A binder for this site on a DUF4878 domain-containing protein has to cover a chemically mixed surface. Aromatic and aliphatic side chains lie beside arginines, amides and exposed loop backbone, so burying the oily parts also risks stripping water from polar groups that then need new partners.

Target sequence: MKTLKSVALGVCLFLACTVAKANKISDDKSASPYFAINTYVDAVSRGKVADLESVIDKTAKFSMLRGKNLISFDKTEMVNFANENANTEQACTVTSSIVSTNTDVTVARVDMQYDGFVRSNYVTLTNTGSGWKITNVYSVFK

The binder is a nanobody (VHH), starting from this sequence: QVQLVETGGGLVQPGGSLRLSCTASGFTIKYADMTWYRQAPGKQRELVAVILPLGSFTNYTDSVRGRFTISRDNTKNMVYLQMNSLKPEDTAVYYCNVNDRSSWGQGTQVTVSS

Predicted complex (target, then binder):
Amino acid sequence: MKTLKSVALGVCLFLACTVAKANKISDDKSASPYFAINTYVDAVSRGKVADLESVIDKTAKFSMLRGKNLISFDKTEMVNFANENANTEQACTVTSSIVSTNTDVTVARVDMQYDGFVRSNYVTLTNTGSGWKITNVYSVFK
Amino acid sequence: QVQLVETGGGLVQPGGSLRLSCTASGFTIKYADMTWYRQAPGKQRELVAVILPLGSFTNYTDSVRGRFTISRDNTKNMVYLQMNSLKPEDTAVYYCNVNDRSSWGQGTQVTVSS
């Protein structure tokens, strides 16, 4: 009786792993800018950081103005910040809109509405040889 | 509505230390960028330090890097500036600010002199 339970469990686990690998369809994720935009929103508002690094170009900058000073962070700094805040769901409502788009470049505005203010993120995505990647984010408060 | 109260300033000798505090009320700082600015007599207000929301990322103006440390306590709704190795050039009124808004507190005076 114990042996039959062990065999049945082992077979189920093996099949589940095989099915999961067989169902990967990779090209759809990089074929439009919307995956990168949604990945950005998930990371910055809900701490869902697993795919964030994959949608950011290695040369990307995250920038903001404080007074007359431009403050910028690179990809490594932004990913580290996101990882330190993994699984942190912020109390905000997020809306996204396309500011401009063509076959090579998309600019999206991601508004994070908090109590008493909005952080607006202008996300520039470029259609690289590796698919659509974030190449710049500029953030302002409204 | 939003009020910022800076404390912890004073007179200190060169090489000394001070810790400034900023208490925010009417506003929760957890999701806000918090900044310290300073203004010396006859000078424009200048950036000193910034800390991003949730407390994990900081940046400093070059003249204070390595000497000053910004930190936050979101549960107390407070921001701090630890100031070490103080120089006469650090003499100024220090202000904290929320999301670079136009409203300011009274500030706290830091005077570094022998």

Every structure here is computed, and every verdict on binding is a prediction from the modeled interface, not a measurement. Numbering runs sequentially along each chain and follows no antibody scheme. Each design is made from, and compared with, the best one so far, called the parent.

At the start, the binder's CDR1 meets the target's Q90, A91, Y114 and F117 and the arginines R66 and R119. CDR2 covers a hydrophobic patch formed by target M64, I71, F73 and F81, while CDR3 reaches target R66, G67 and F141.

## Design 1: positions 55 and 56

After G to R at position 55 and S to G at position 56, the predicted affinity is higher. Binder S56 lies against target F81 and E84 and hydrogen bonds to N85, whereas G56 only grazes F81. Position 55, previously without a steady contact, now rests on target N85 and bonds to it through the binder's backbone. Binder L54 also gains target T88, and binder N59 gains target F73. The loop may simply sit better with its flexible glycine moved along by one. Both mutations are carried forward.

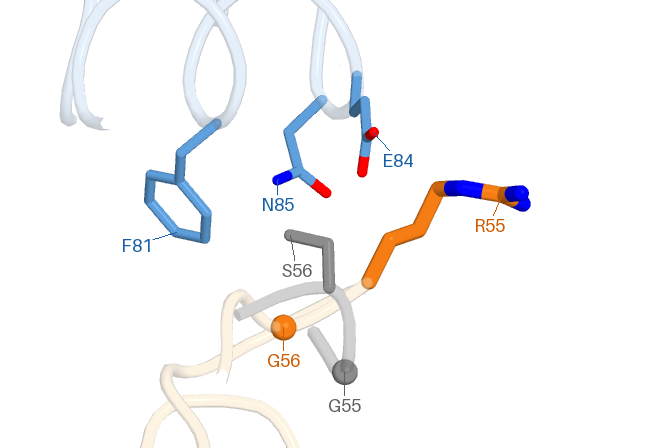
G to R at position 55 and S to G at position 56, with old side chains gray, new ones orange, and target F81, E84 and N85 blue. Each close-up shows one of several predicted models, with close polar atoms joined by dashes; only those that persist from model to model count as bonds in the text.

## Design 2: position 27

Introduced into the parent, F to R at position 27 has essentially no effect on predicted binding. The phenylalanine lies against target F117, while the arginine instead forms a salt bridge with target D115, and binder R55 stops resting on target N85. The gains and losses appear to cancel, and the parent stays.

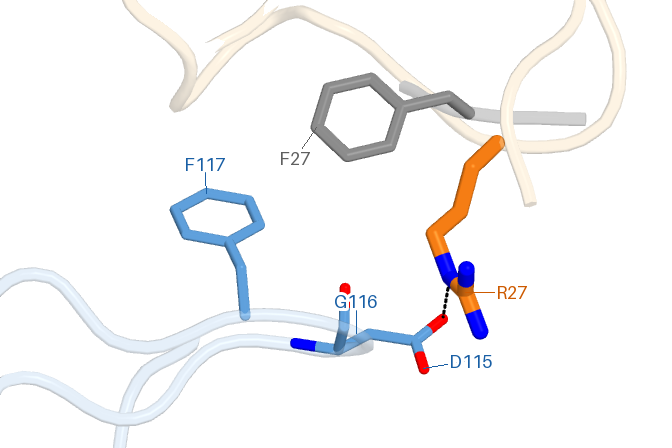
F to R at position 27, beside target D115, G116 and F117.

## Design 3: position 31

Modeling Y to D at position 31 suggests poorer binding. The tyrosine touches target Q90, A91 and Y114 and hydrogen bonds to the A91 backbone. Aspartate keeps Q90 and Y114 but loses A91, probably because it is too short. Binder R55 and N59 also lose their packing against target N85 and F73, respectively. The tyrosine stays.

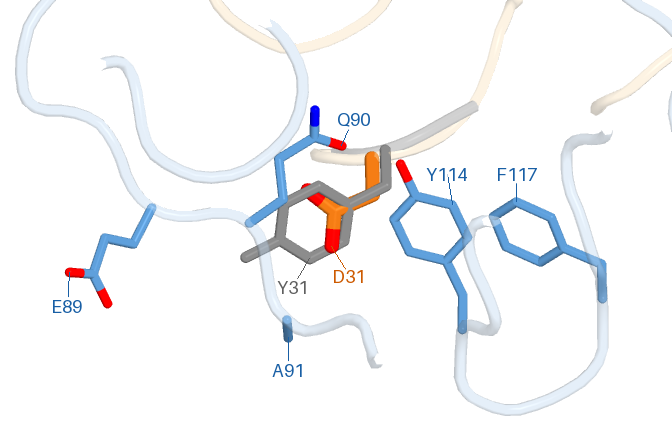
Y to D at position 31, beside target Q90, A91 and Y114.

## Design 4: positions 59 and 102

Relative to the parent, N to F at position 59 with S to N at position 102 makes the predicted interaction stronger. Binder N59 touches target I71 and F73, and F59 touches only I71. Position 102 has no steady contact before or after, while the backbone of binder Y31 gains a hydrogen bond to target R119. A nonpolar ring plausibly suits an isoleucine better than an amide does, but neither mutation is tested alone. This design becomes the parent.

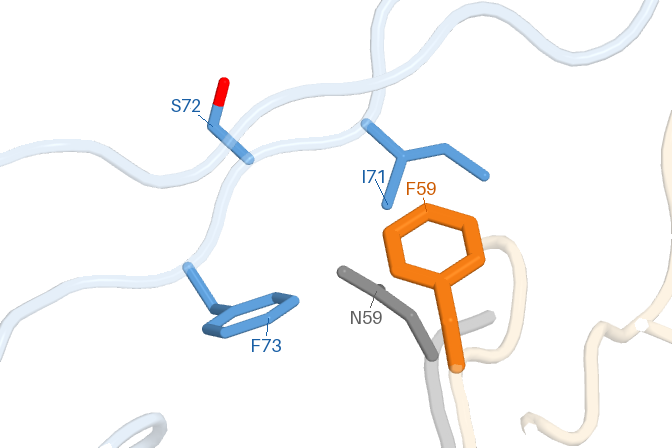
N to F at position 59, beside target I71, S72 and F73.

## Design 5: position 31

In the modeled complex, the variant with Y to N at position 31 binds far less favorably than the parent. It cannot be placed reliably on the target, so its contacts are unknown. A small amide presumably cannot both cover target Q90 and Y114 and reach the A91 backbone as tyrosine does. The mutation is dropped.

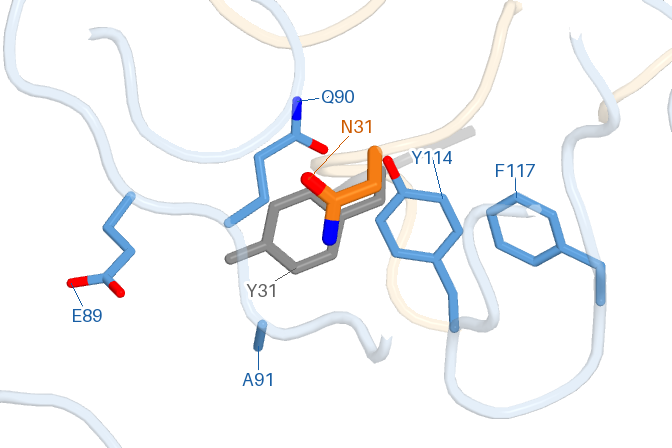
Y to N at position 31, with target Q90, A91 and Y114.

## Design 6: positions 57 and 100

After F to P at position 57 and D to S at position 100, the computed affinity is much lower. Proline still touches target F73 and F81. Serine gives up the aspartate's contact with target R66 and its bond to the G67 backbone, bonding to the L65 backbone instead. Binder F59 gains target F73, but binder L52 loses target F81 and binder Y31 loses its bond to target R119. A stiffened CDR2 or the missing charge beside R66 could be responsible. Neither mutation is kept.

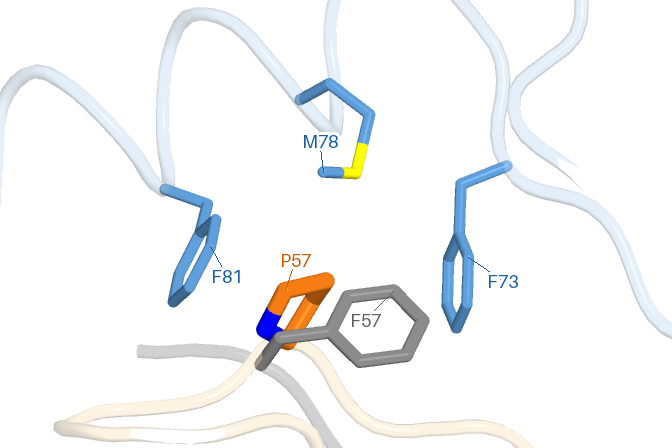
F to P at position 57, beside target F73, M78 and F81.

## Design 7: positions 31 and 33

Introducing Y to H at position 31 and D to G at position 33 is predicted to impair binding severely. No dependable binding geometry emerges. In the parent, binder D33 touches target F141 and forms salt bridges with R66 and R119. Glycine offers those arginines no charge, and histidine lacks tyrosine's reach, so both may contribute. The parent stays.

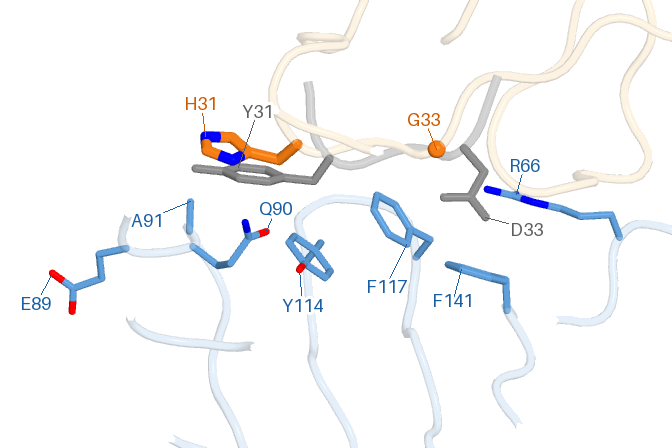
Y to H at position 31 and D to G at position 33, with target R66, A91, Y114 and F141.

## Design 8: positions 55 and 56

Modeling R to G at position 55 with G to S at position 56 suggests poorer binding. In the current parent, binder R55 hydrogen bonds to the target's E84 backbone and, through its own backbone, to N85. The restored starting residues only brush this helix, while binder L54 loses target T88 and binder L47 loses target I71. This agrees with design 1, again without separating the pair, and R55 and G56 remain.

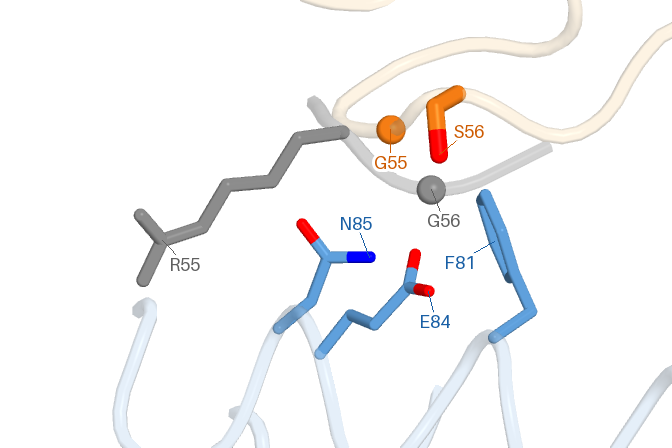
R to G at position 55 and G to S at position 56, beside target F81, E84 and N85.

## Design 9: positions 33 and 59

Compared with the parent, D to F at position 33 with F to N at position 59 makes the predicted interaction far weaker. The binder's placement is uncertain. A bulky neutral ring cannot pair with target R66 and R119 as aspartate does, and asparagine offers target I71 less nonpolar surface. Both could matter, although earlier designs dock with N59. Neither is kept.

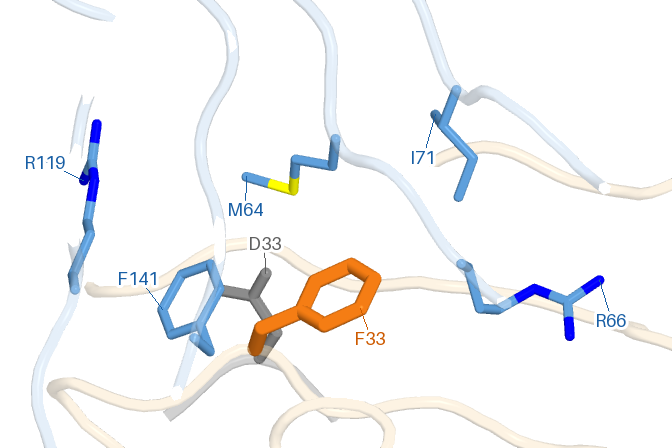
D to F at position 33, with target R66, R119 and F141.

## Design 10: positions 31 and 33

In the model, the variant with Y to F at position 31 and D to Q at position 33 binds much less favorably than the parent. It yields no trustworthy contacts. Phenylalanine keeps the ring but lacks the hydroxyl that likely bonds to target A91, and glutamine is polar but cannot balance the target's arginines. Even these modest changes seem too much together, and the parent stays.

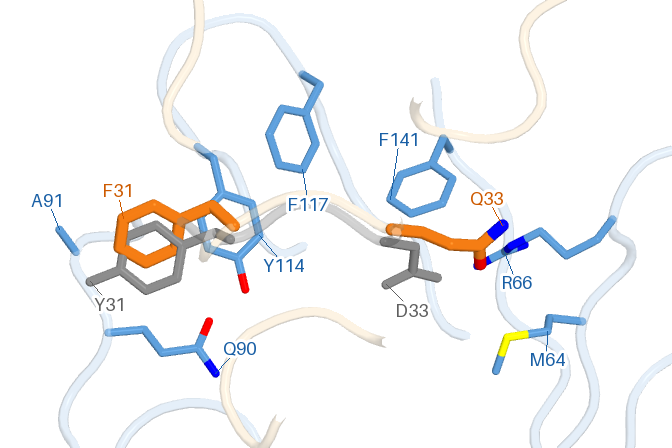
Y to F at position 31 and D to Q at position 33, laid onto the parent's pose near target R66, A91, Y114 and F141.

## Design 11: position 54

After L to P at position 54, the expected affinity is lower. Leucine spans target N85, T88 and Q90, whereas proline reaches only N85. Polar side chains have carbon surfaces too, and the longer leucine probably covers them better. It is retained.

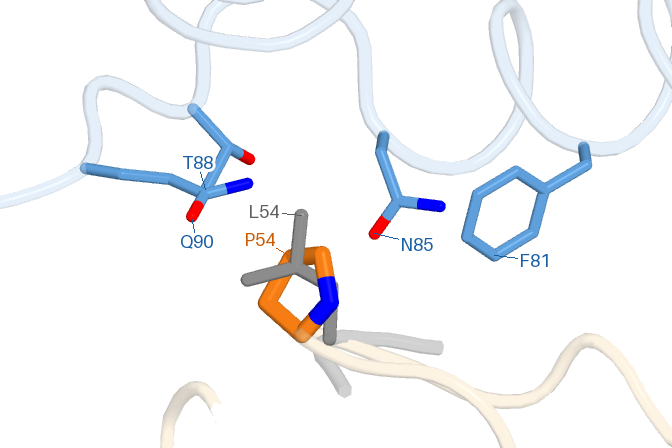
L to P at position 54, beside target N85, T88 and Q90.

## Design 12: positions 55 and 100

Placed in the parent, R to M at position 55 and D to E at position 100 sharply impair predicted binding. The model settles on no clear arrangement. Methionine cannot donate a side-chain hydrogen bond to the target's E84 backbone, and glutamate, though still acidic, may be too long to fit at target R66 and G67. These effects cannot be separated, and both mutations are dropped.

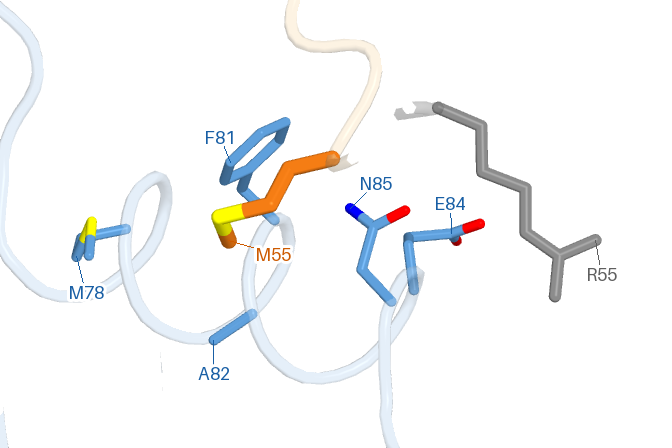
R to M at position 55, laid onto the parent's pose near target F81, E84 and N85.

## Design 13: positions 27 and 53

Modeling F to V at position 27 with P to I at position 53 suggests much poorer binding. Valine only skims target F117, where phenylalanine makes steady contact. Proline grazes target F81 and R119, and isoleucine adds only faint contact with Q90 and Y114. Binder Y31 loses its backbone bond to target R119. The contacts do not fully explain so large a drop, though proline may help shape CDR2. The parent stays.

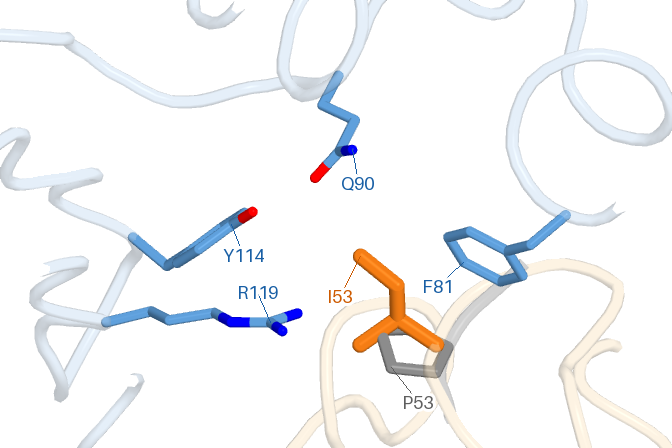
P to I at position 53, beside target F81, Q90, Y114 and R119.

## Design 14: positions 31 and 53

Relative to the parent, Y to S at position 31 with P to V at position 53 makes the computed interaction far weaker. The complex is too uncertain to read. Serine's hydroxyl probably falls short of target A91, and valine removes proline's backbone restraint. Neither mutation is carried forward.

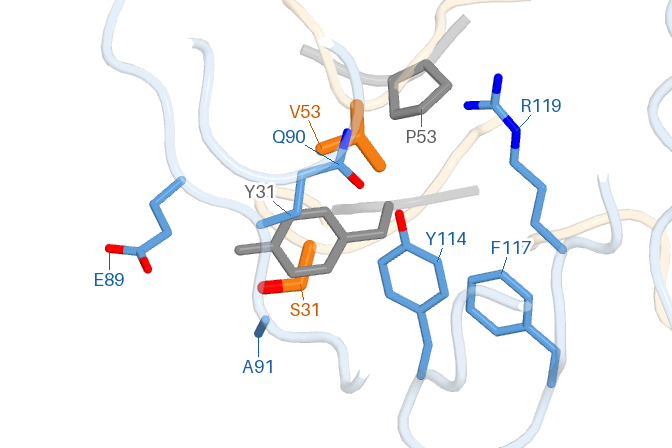
Y to S at position 31 and P to V at position 53, with target Q90, A91, Y114 and R119.

## Design 15: positions 31 and 32

In the modeled complex, the variant with Y to M at position 31 and A to V at position 32 binds far less favorably than the parent. Its orientation is unresolved. Methionine brings neither ring nor hydroxyl to the target's Q90 and A91, and valine may crowd the spot where alanine lightly meets target F117 and R119. Both are dropped.

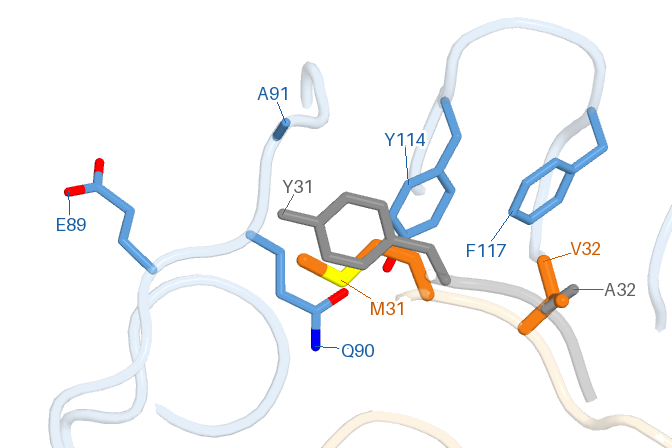
Y to M at position 31 and A to V at position 32, with target Q90, A91, Y114 and F117.

## Design 16: positions 27 and 100

After F to W at position 27 and D to F at position 100, the predicted affinity is much lower. No reliable placement is found. Tryptophan may be too bulky against target F117, while phenylalanine offers neither charge for target R66 nor a side-chain hydrogen bond for G67. The parent stays.

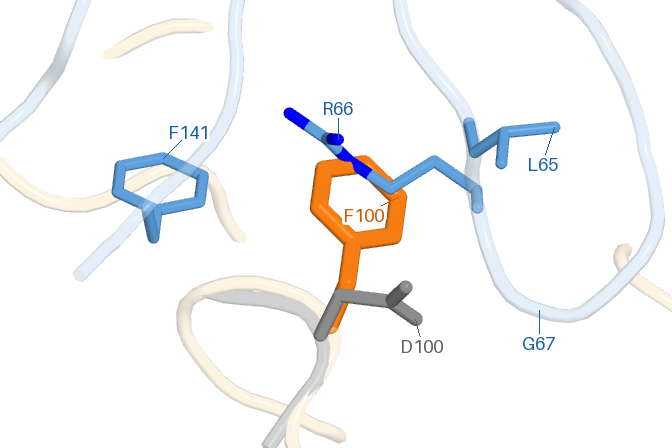
D to F at position 100, laid onto the parent's pose near target L65, R66, G67 and F141.

## Design 17: position 57

Introduced alone, F to L at position 57 improves predicted binding. Leucine keeps the contacts with target F73 and F81 and adds E77. Nearby, binder F59 gains target F73, although binder L47 loses target I71. A smaller hydrophobic side chain may let positions 57 and 59 share the patch more comfortably. The mutation is kept.

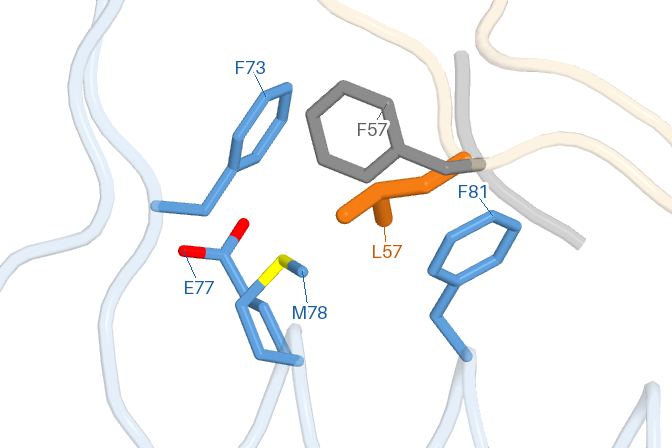
F to L at position 57, beside target F73, E77, M78 and F81.

## What this target wants

Design 17 is the best overall, with a confidently modeled interface and far better predicted binding than the start. It carries G to R at position 55, S to G at position 56, F to L at position 57, N to F at position 59 and S to N at position 102.

Final sequence: QVQLVETGGGLVQPGGSLRLSCTASGFTIKYADMTWYRQAPGKQRELVAVILPLRGLTFYTDSVRGRFTISRDNTKNMVYLQMNSLKPEDTAVYYCNVNDRNSWGQGTQVTVSS

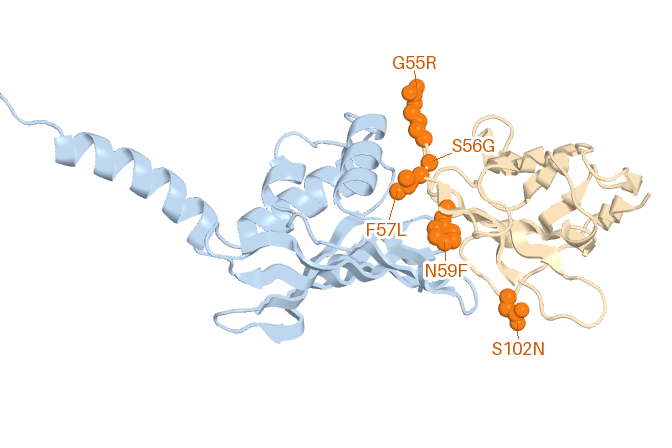
The whole final complex, with the target pale blue, the binder pale orange and side chains that differ from the start as orange spheres.

The predictions favor a binder with precise polar anchors beside a well-fitted hydrophobic surface. The best-supported anchor is tyrosine at position 31, which lies against target Q90 and Y114 and bonds to the A91 backbone. They also favor aspartate at 33 for target R66 and R119, and aspartate at 100 for target R66 and G67, though that evidence comes only from paired mutations.

In CDR2, the predictions favor leucine at 54 against target N85, T88 and Q90, and arginine at 55 paired with glycine at 56 along the target helix. Leucine at 57 joins binder V50, L52 and F59 over the hydrophobic patch, with F59 supported only alongside N102. Binder position 27 accepts either phenylalanine or arginine.

The models argue against replacing binder Y31 and against proline at 54. They also disfavor every tested combination that alters binder D33, D100 or P53, or that puts proline at 57.